Engineer: What surface does the binder cover on this target, a peptidylprolyl isomerase from Dimargaris cristalligena? These are the sequences.

Target: MGVDIKTIAEGYGPNPKQGQTVTIHYTSILPNGSKFDSSHDRNCPSSFVVGRGKVIRGWEEAVLKMKKGGKAWLTVTPDYGFGSRGSLPIIPPNSKLIFDFELIDIK

Starting nanobody: QVQLQESGGGLVQAGGSLRLSCAASGSLFGVLSMTWYRQAPGKQREWVATMFKYGITFYASSVEGRFTLSRDNAKNTVYLQMNSLKPEDTAVYYCNLKKDDRDYWGQGTQVTVSS

Folding the sequences together gives this model.
């Protein structure tokens, strides 16, 4: 797996399934400690449908192993993130990524 | 309100070792990361290694396998153990601490690696 999950809070209930909508709060961090994106800065959680390829692979795989109310730190290898291309100018090629993740809801 | 003090720099021969220390005044509660950067004369500052919350560490490829971060919570200190030093590791090493969306910097400590 290209994502490592360090559980901070377990949460409750079943794991999300393909096709469900998850709602998360997150902070996205580069290995040097620089934040590059956070739903907290917008005061608004983000949602995505699991399995639709709308988010990086690391997120898709991580939420399947989390529960509602759970918190985790995710470490994502480049191939599960933005790959060899990165997302310039903010995310360099072949970047590992760190996410402070909270799974708020599953629908 | 956070002050950082680096120490442990010096002159060492290639292949040698040094341990840098970054001591923080105050509580480490709420600290996101403690990071080492370095800057050689005439070059831009370069990221070296980061220790995040929960002990998660990352290293620049140029130092991975040679440099190791560790932490002493009782002393509010992060260490950078530098082994197998090379002349290209010569630089001023700076400690950075991120807390509550603020950056705190130390004064730097000189590391000189002779061939």

Analyst: It covers a patch of strands bearing the target's K6, I8, I29, W73, T75 and I98, along with the loop from L30 to K35 and another loop residue, K96. Numbering is sequential along each chain, with no antibody scheme. All structures and binding effects here are computed, and none has been tested experimentally.

Engineer: The starting nanobody is our template. What's the binding verdict on L32V/Y54H?

Analyst: Indifferent: no real change is predicted. In the binder's CDR1, L32 rests against the target's I29 and W73, which the shorter valine only grazes. In CDR2, histidine keeps tyrosine's contacts with the target's K6, I8 and W73 and adds a hydrogen bond to W73. The template stays.

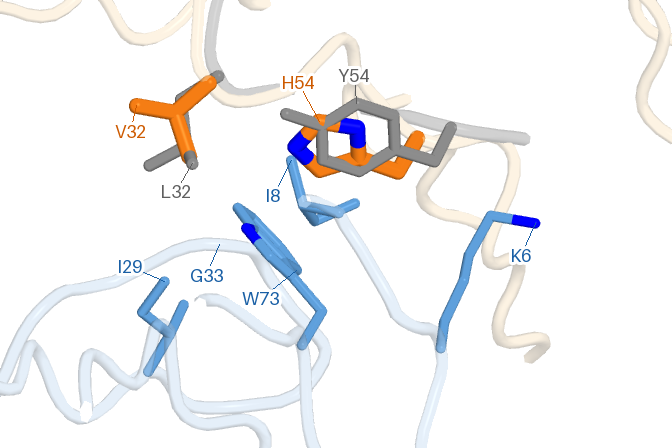
L32V/Y54H near the target's K6, I8, I29 and W73, with old side chains gray, new ones orange and target residues blue. Only one of the repeated predictions is pictured each time, with dashes for its possible hydrogen bonds; the description keeps to bonds found in a majority of the models.

Engineer: How does S33D/Y54L stack up against the template?

Analyst: Far behind in predicted binding, with no reliable pose. The binder's S33, in CDR1, lightly touches the target's G33. Aspartate brings a charge there, while leucine removes the ring at 54. Either could be responsible.

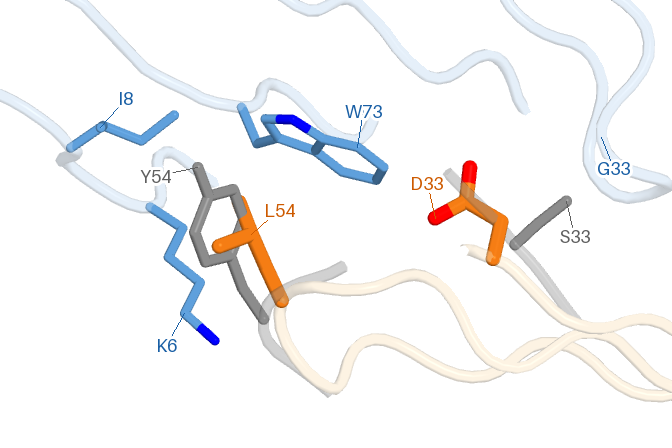
S33D/Y54L with the target's K6, I8, G33 and W73.

Engineer: Claim: S33N and the template bind about equally. True or false?

Analyst: False; the variant is predicted to bind worse. Asparagine presses closer to the target's G33 than serine does and hydrogen-bonds to its backbone. Those added contacts don't explain the loss, though the spot may favor a small side chain.

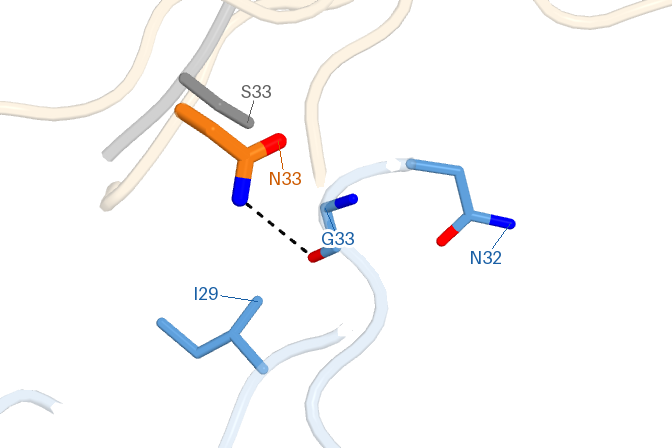
S33N beside the target's I29, N32 and G33.

Engineer: Does L32V/T50D hurt or help binding?

Analyst: It hurts badly in the prediction, and no dependable complex emerges. The binder's T50, in CDR2, hydrogen-bonds to the backbone of the target's P31. L32V is tolerated alongside Y54H, so suspicion falls on aspartate, whose charge may be costly to bury, but this step doesn't isolate it.

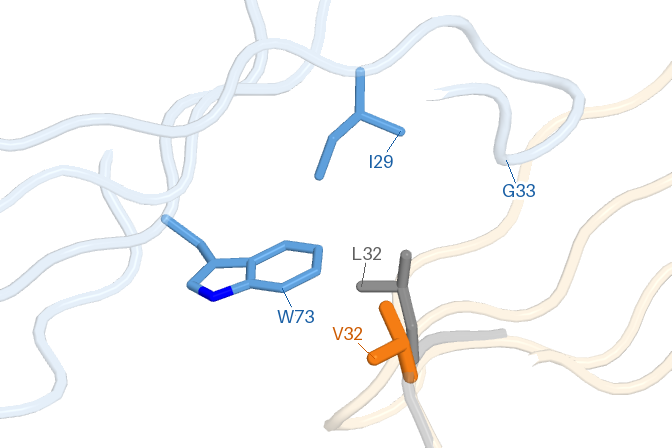
L32V, with the variant overlaid on the template's pose, near the target's I29, G33 and W73.

Engineer: Suppose T50I/F52R were introduced. What would happen to binding?

Analyst: It would probably weaken greatly, and the pose becomes uncertain. Isoleucine lacks threonine's hydroxyl. The binder's F52, also in CDR2, nestles among the target's I29, P31, G33, W73 and I98, a largely nonpolar setting that seems ill suited to arginine. The two effects can't be separated here.

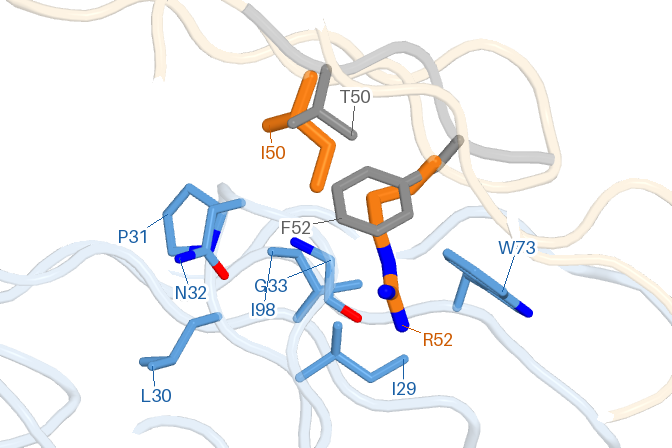
T50I/F52R, overlaid on the template's pose, among the target's I29, P31, G33, W73 and I98.

Engineer: What's the verdict on T50V?

Analyst: Unfavorable: much weaker predicted binding, with no trustworthy placement. Valine is nearly threonine's shape but has a methyl in place of the hydroxyl. That points to the hydrogen bond with the target's P31 backbone as the important feature.

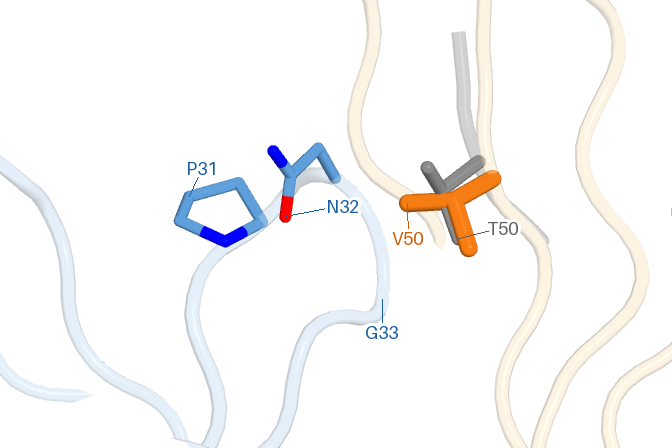
T50V beside the target's P31, N32 and G33.

Engineer: How does T50I alone compare with the template?

Analyst: Far behind in modelled binding, again without a settled pose. This mutation does serious damage even without F52R. Like valine and ordinarily charged aspartate, isoleucine has no side-chain donor to offer the target's P31 backbone.

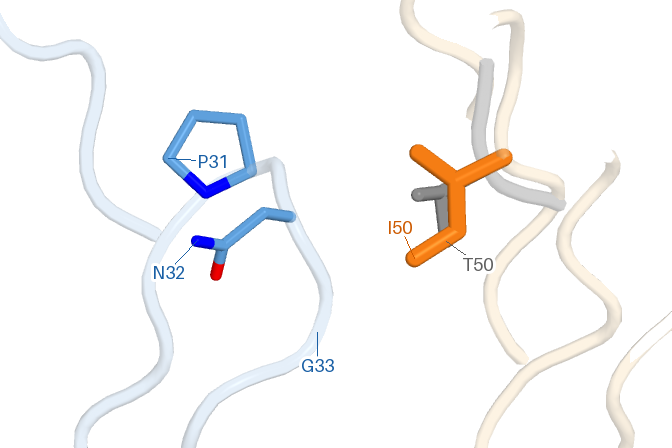
T50I beside the target's P31, N32 and G33.

Engineer: Claim: Y54R leaves binding about the same. True or false?

Analyst: False; predicted binding is far worse, and the binder has no clear position. Tyrosine lays a ring against the target's K6, I8 and W73. Arginine replaces it with a flexible, positive side chain, plausibly unwelcome beside K6.

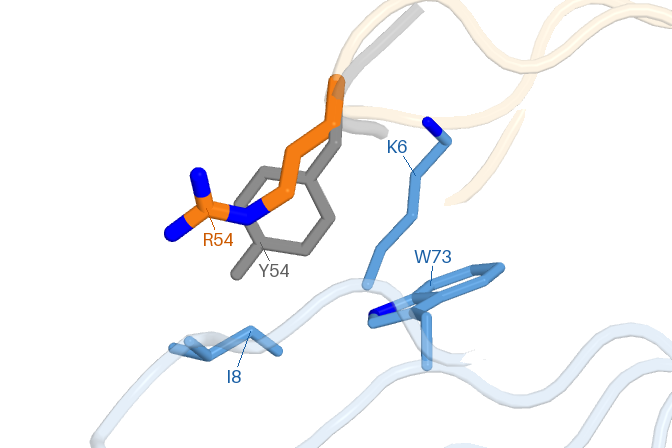
Y54R near the target's K6, I8 and W73.

Engineer: Does Y54H on its own hurt or help?

Analyst: Neither, by prediction. Histidine keeps all three of tyrosine's target contacts, this time without the hydrogen bond to W73. A flat aromatic ring appears to be enough here. The template is still the starting sequence.

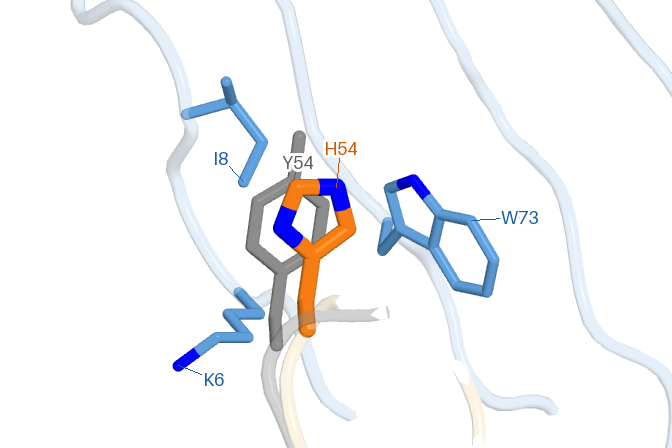
Y54H near the target's K6, I8 and W73.

Engineer: Suppose we introduce F29S. What happens?

Analyst: Binding would likely improve. Neither phenylalanine nor serine at this CDR1 position makes lasting contact with the target, so contacts don't explain the gain. An effect on the loop's shape is possible. F29S joins the template.

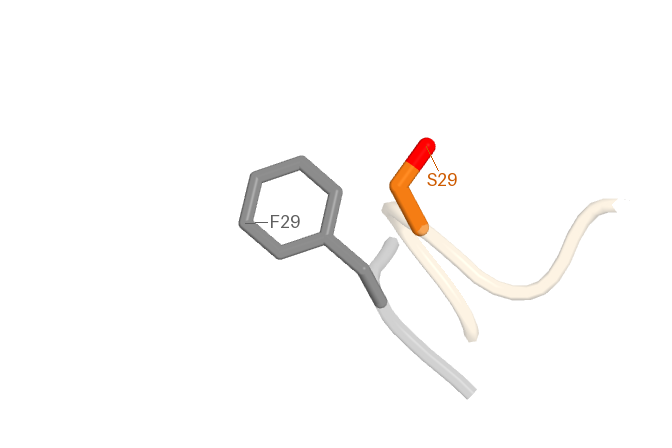
F29S, with no target residue close enough to be drawn.

Engineer: What's the verdict on L32F in that template?

Analyst: Unfavorable: weaker binding is predicted. Phenylalanine meets the target's I29 and W73 just as leucine does, and a like-charge approach between the binder's D101 and the target's D41 disappears. Neither accounts for the loss; perhaps the rigid ring fits less comfortably.

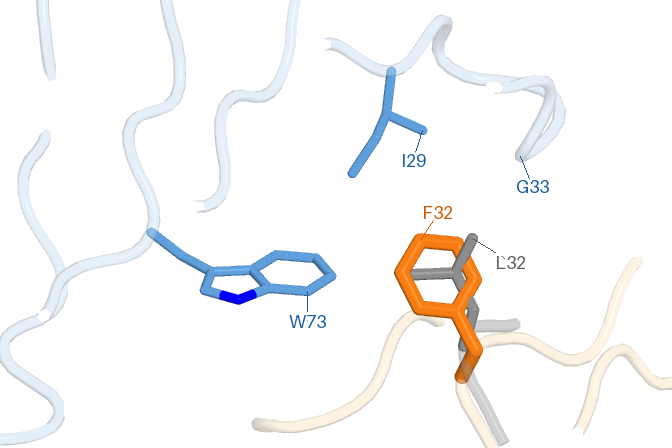
L32F near the target's I29, G33 and W73.

Engineer: How does F52G/K98T stack up?

Analyst: Far behind the template in the prediction, with no credible pose. Glycine removes the binder's ring from its nonpolar niche, and threonine shortens the CDR3 lysine that lies against the target's G33. Both could cost packing, so neither takes the blame alone.

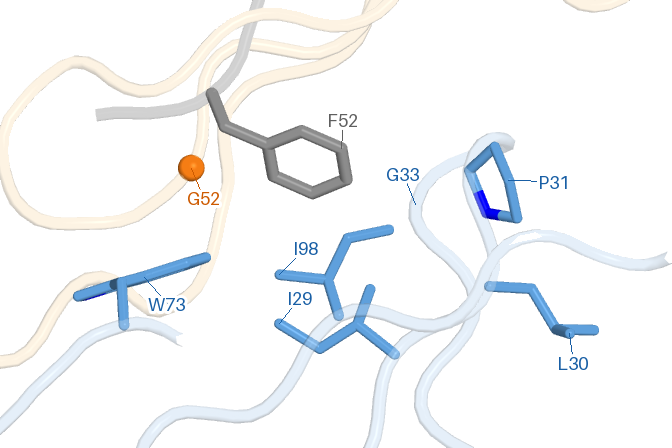
F52G among the target's I29, P31, G33, W73 and I98.

Engineer: Claim: T35S/F58V and the template bind about equally. True or false?

Analyst: False; the variant is predicted to bind better. At the binder's CDR1 position 35, serine brushes the target's N32 as threonine does. In CDR2, F58 contacts the target's P31, T75, K96 and I98, while valine keeps only P31 and I98. The binder's framework E64 gains a salt bridge with the target's K96, and the like-charge approach between the binder's D101 and the target's D41 is gone.

Removing the ring may free K96 to pair, but neither mutation is tested alone. Both enter the template.

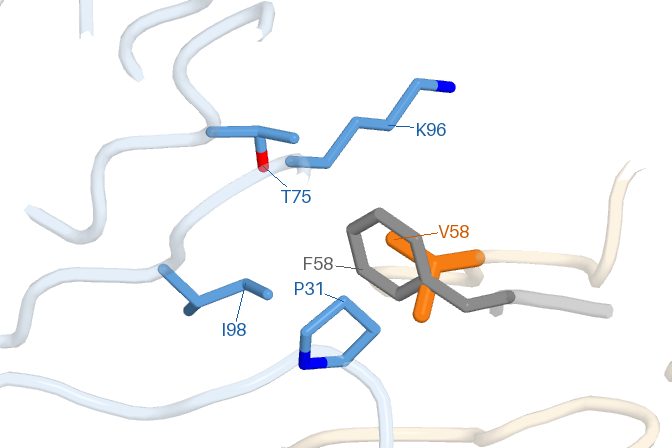
F58V near the target's P31, T75, K96 and I98.

Engineer: Does K98H hurt or help?

Analyst: It is predicted to hurt greatly. The binder's lysine lies along the target's G33 and S34, whereas histidine only skims G33. Lysine's reach probably matters here, since shorter side chains are less able to follow that loop.

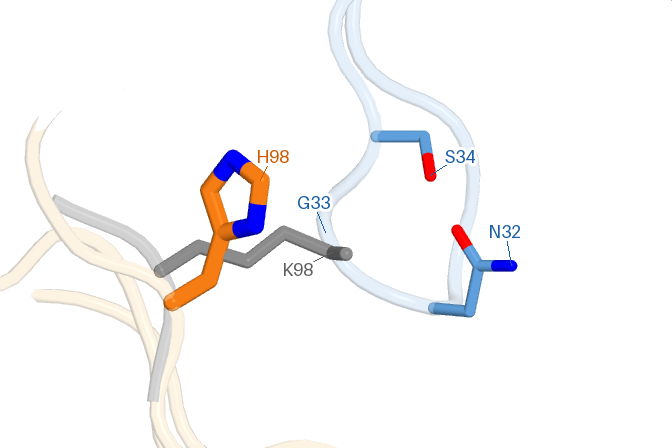
K98H near the target's N32, G33 and S34.

Engineer: Suppose I56K/R102D were introduced. What then?

Analyst: Binding would probably weaken sharply. The binder's I56, in CDR2, sits against the target's K6 and W73. Lysine gives those up for contact with the target's T75 and a salt bridge to its D4. Position 102, in the binder's CDR3, has no stable target contact with either residue. The lost packing may outweigh the new bridge, though the charge reversal at 102 could contribute too.

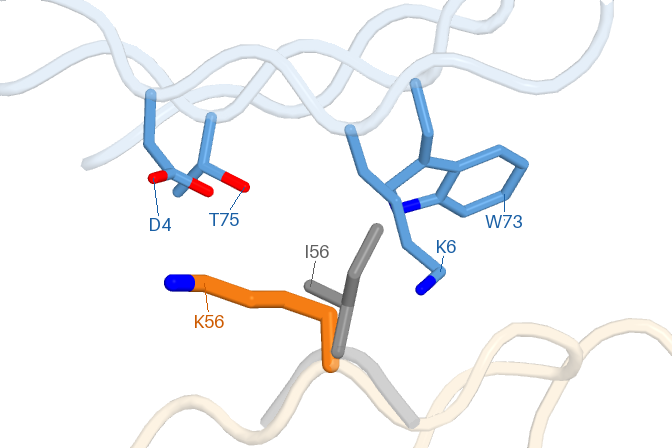
I56K near the target's D4, K6, W73 and T75.

Engineer: What's the verdict on I56W?

Analyst: Unfavorable: much weaker predicted binding. Tryptophan keeps isoleucine's contacts with the target's K6 and W73 and adds D4, L74 and T75, but the binder's E64 loses its salt bridge to the target's K96. The bulky ring may shift the binder enough to cost more than it adds.

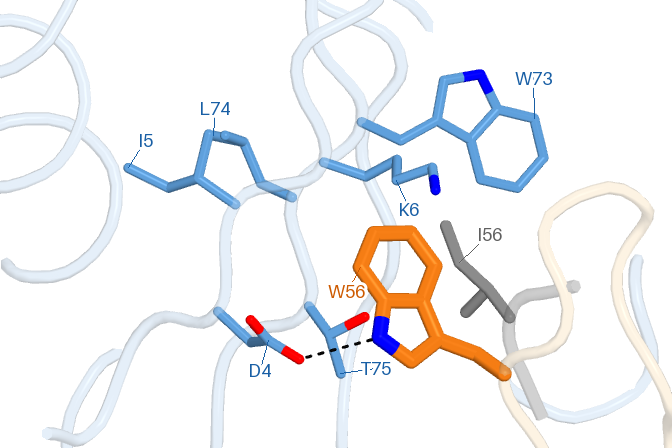
I56W near the target's D4, K6, W73, L74 and T75.

Engineer: Which design is best overall?

Analyst: The one carrying F29S/T35S/F58V. Its predicted binding is far better than the starting nanobody's, and its interface is modelled with confidence.

Final nanobody: QVQLQESGGGLVQAGGSLRLSCAASGSLSGVLSMSWYRQAPGKQREWVATMFKYGITVYASSVEGRFTLSRDNAKNTVYLQMNSLKPEDTAVYYCNLKKDDRDYWGQGTQVTVSS

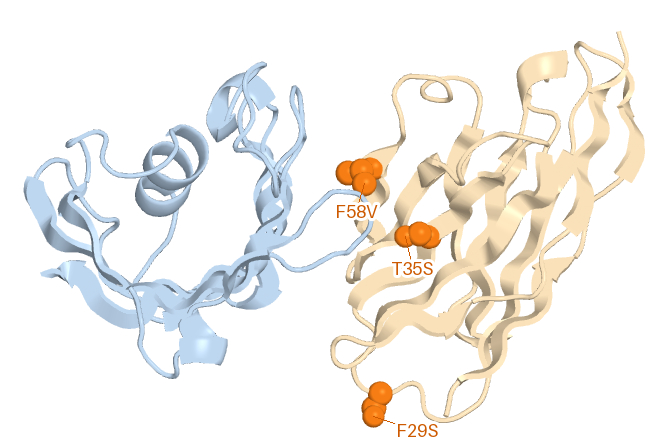
The final complex, with the target pale blue, the binder pale orange and side chains that differ from the start shown as orange spheres.

Engineer: So what does this target want from a binder?

Analyst: The predictions favor a CDR2 that covers the nonpolar patch around the target's W73 and P31. That means threonine at the binder's 50 for the backbone hydrogen bond, tyrosine or histidine at 54, and a compact hydrophobic isoleucine at 56. Phenylalanine at 52 looks central, although it is only ever changed in pairs.

Around that core, they favor the binder's leucine over phenylalanine at 32, serine at 29 and 33, serine at 35 together with valine at 58, and a long lysine at 98. In the final model, the binder's W47 also lies against the target's P31 and N32, and its K53 against W73, while its E64 and D101 pair with the target's K96 and K35. None of those four binder positions is varied.

The predictions argue against removing the hydroxyl at 50, placing arginine at 54, shortening 98, or adding bulk at 32, 33 or 56. On this surface, an extra contact or hydrogen bond doesn't by itself mean better predicted binding.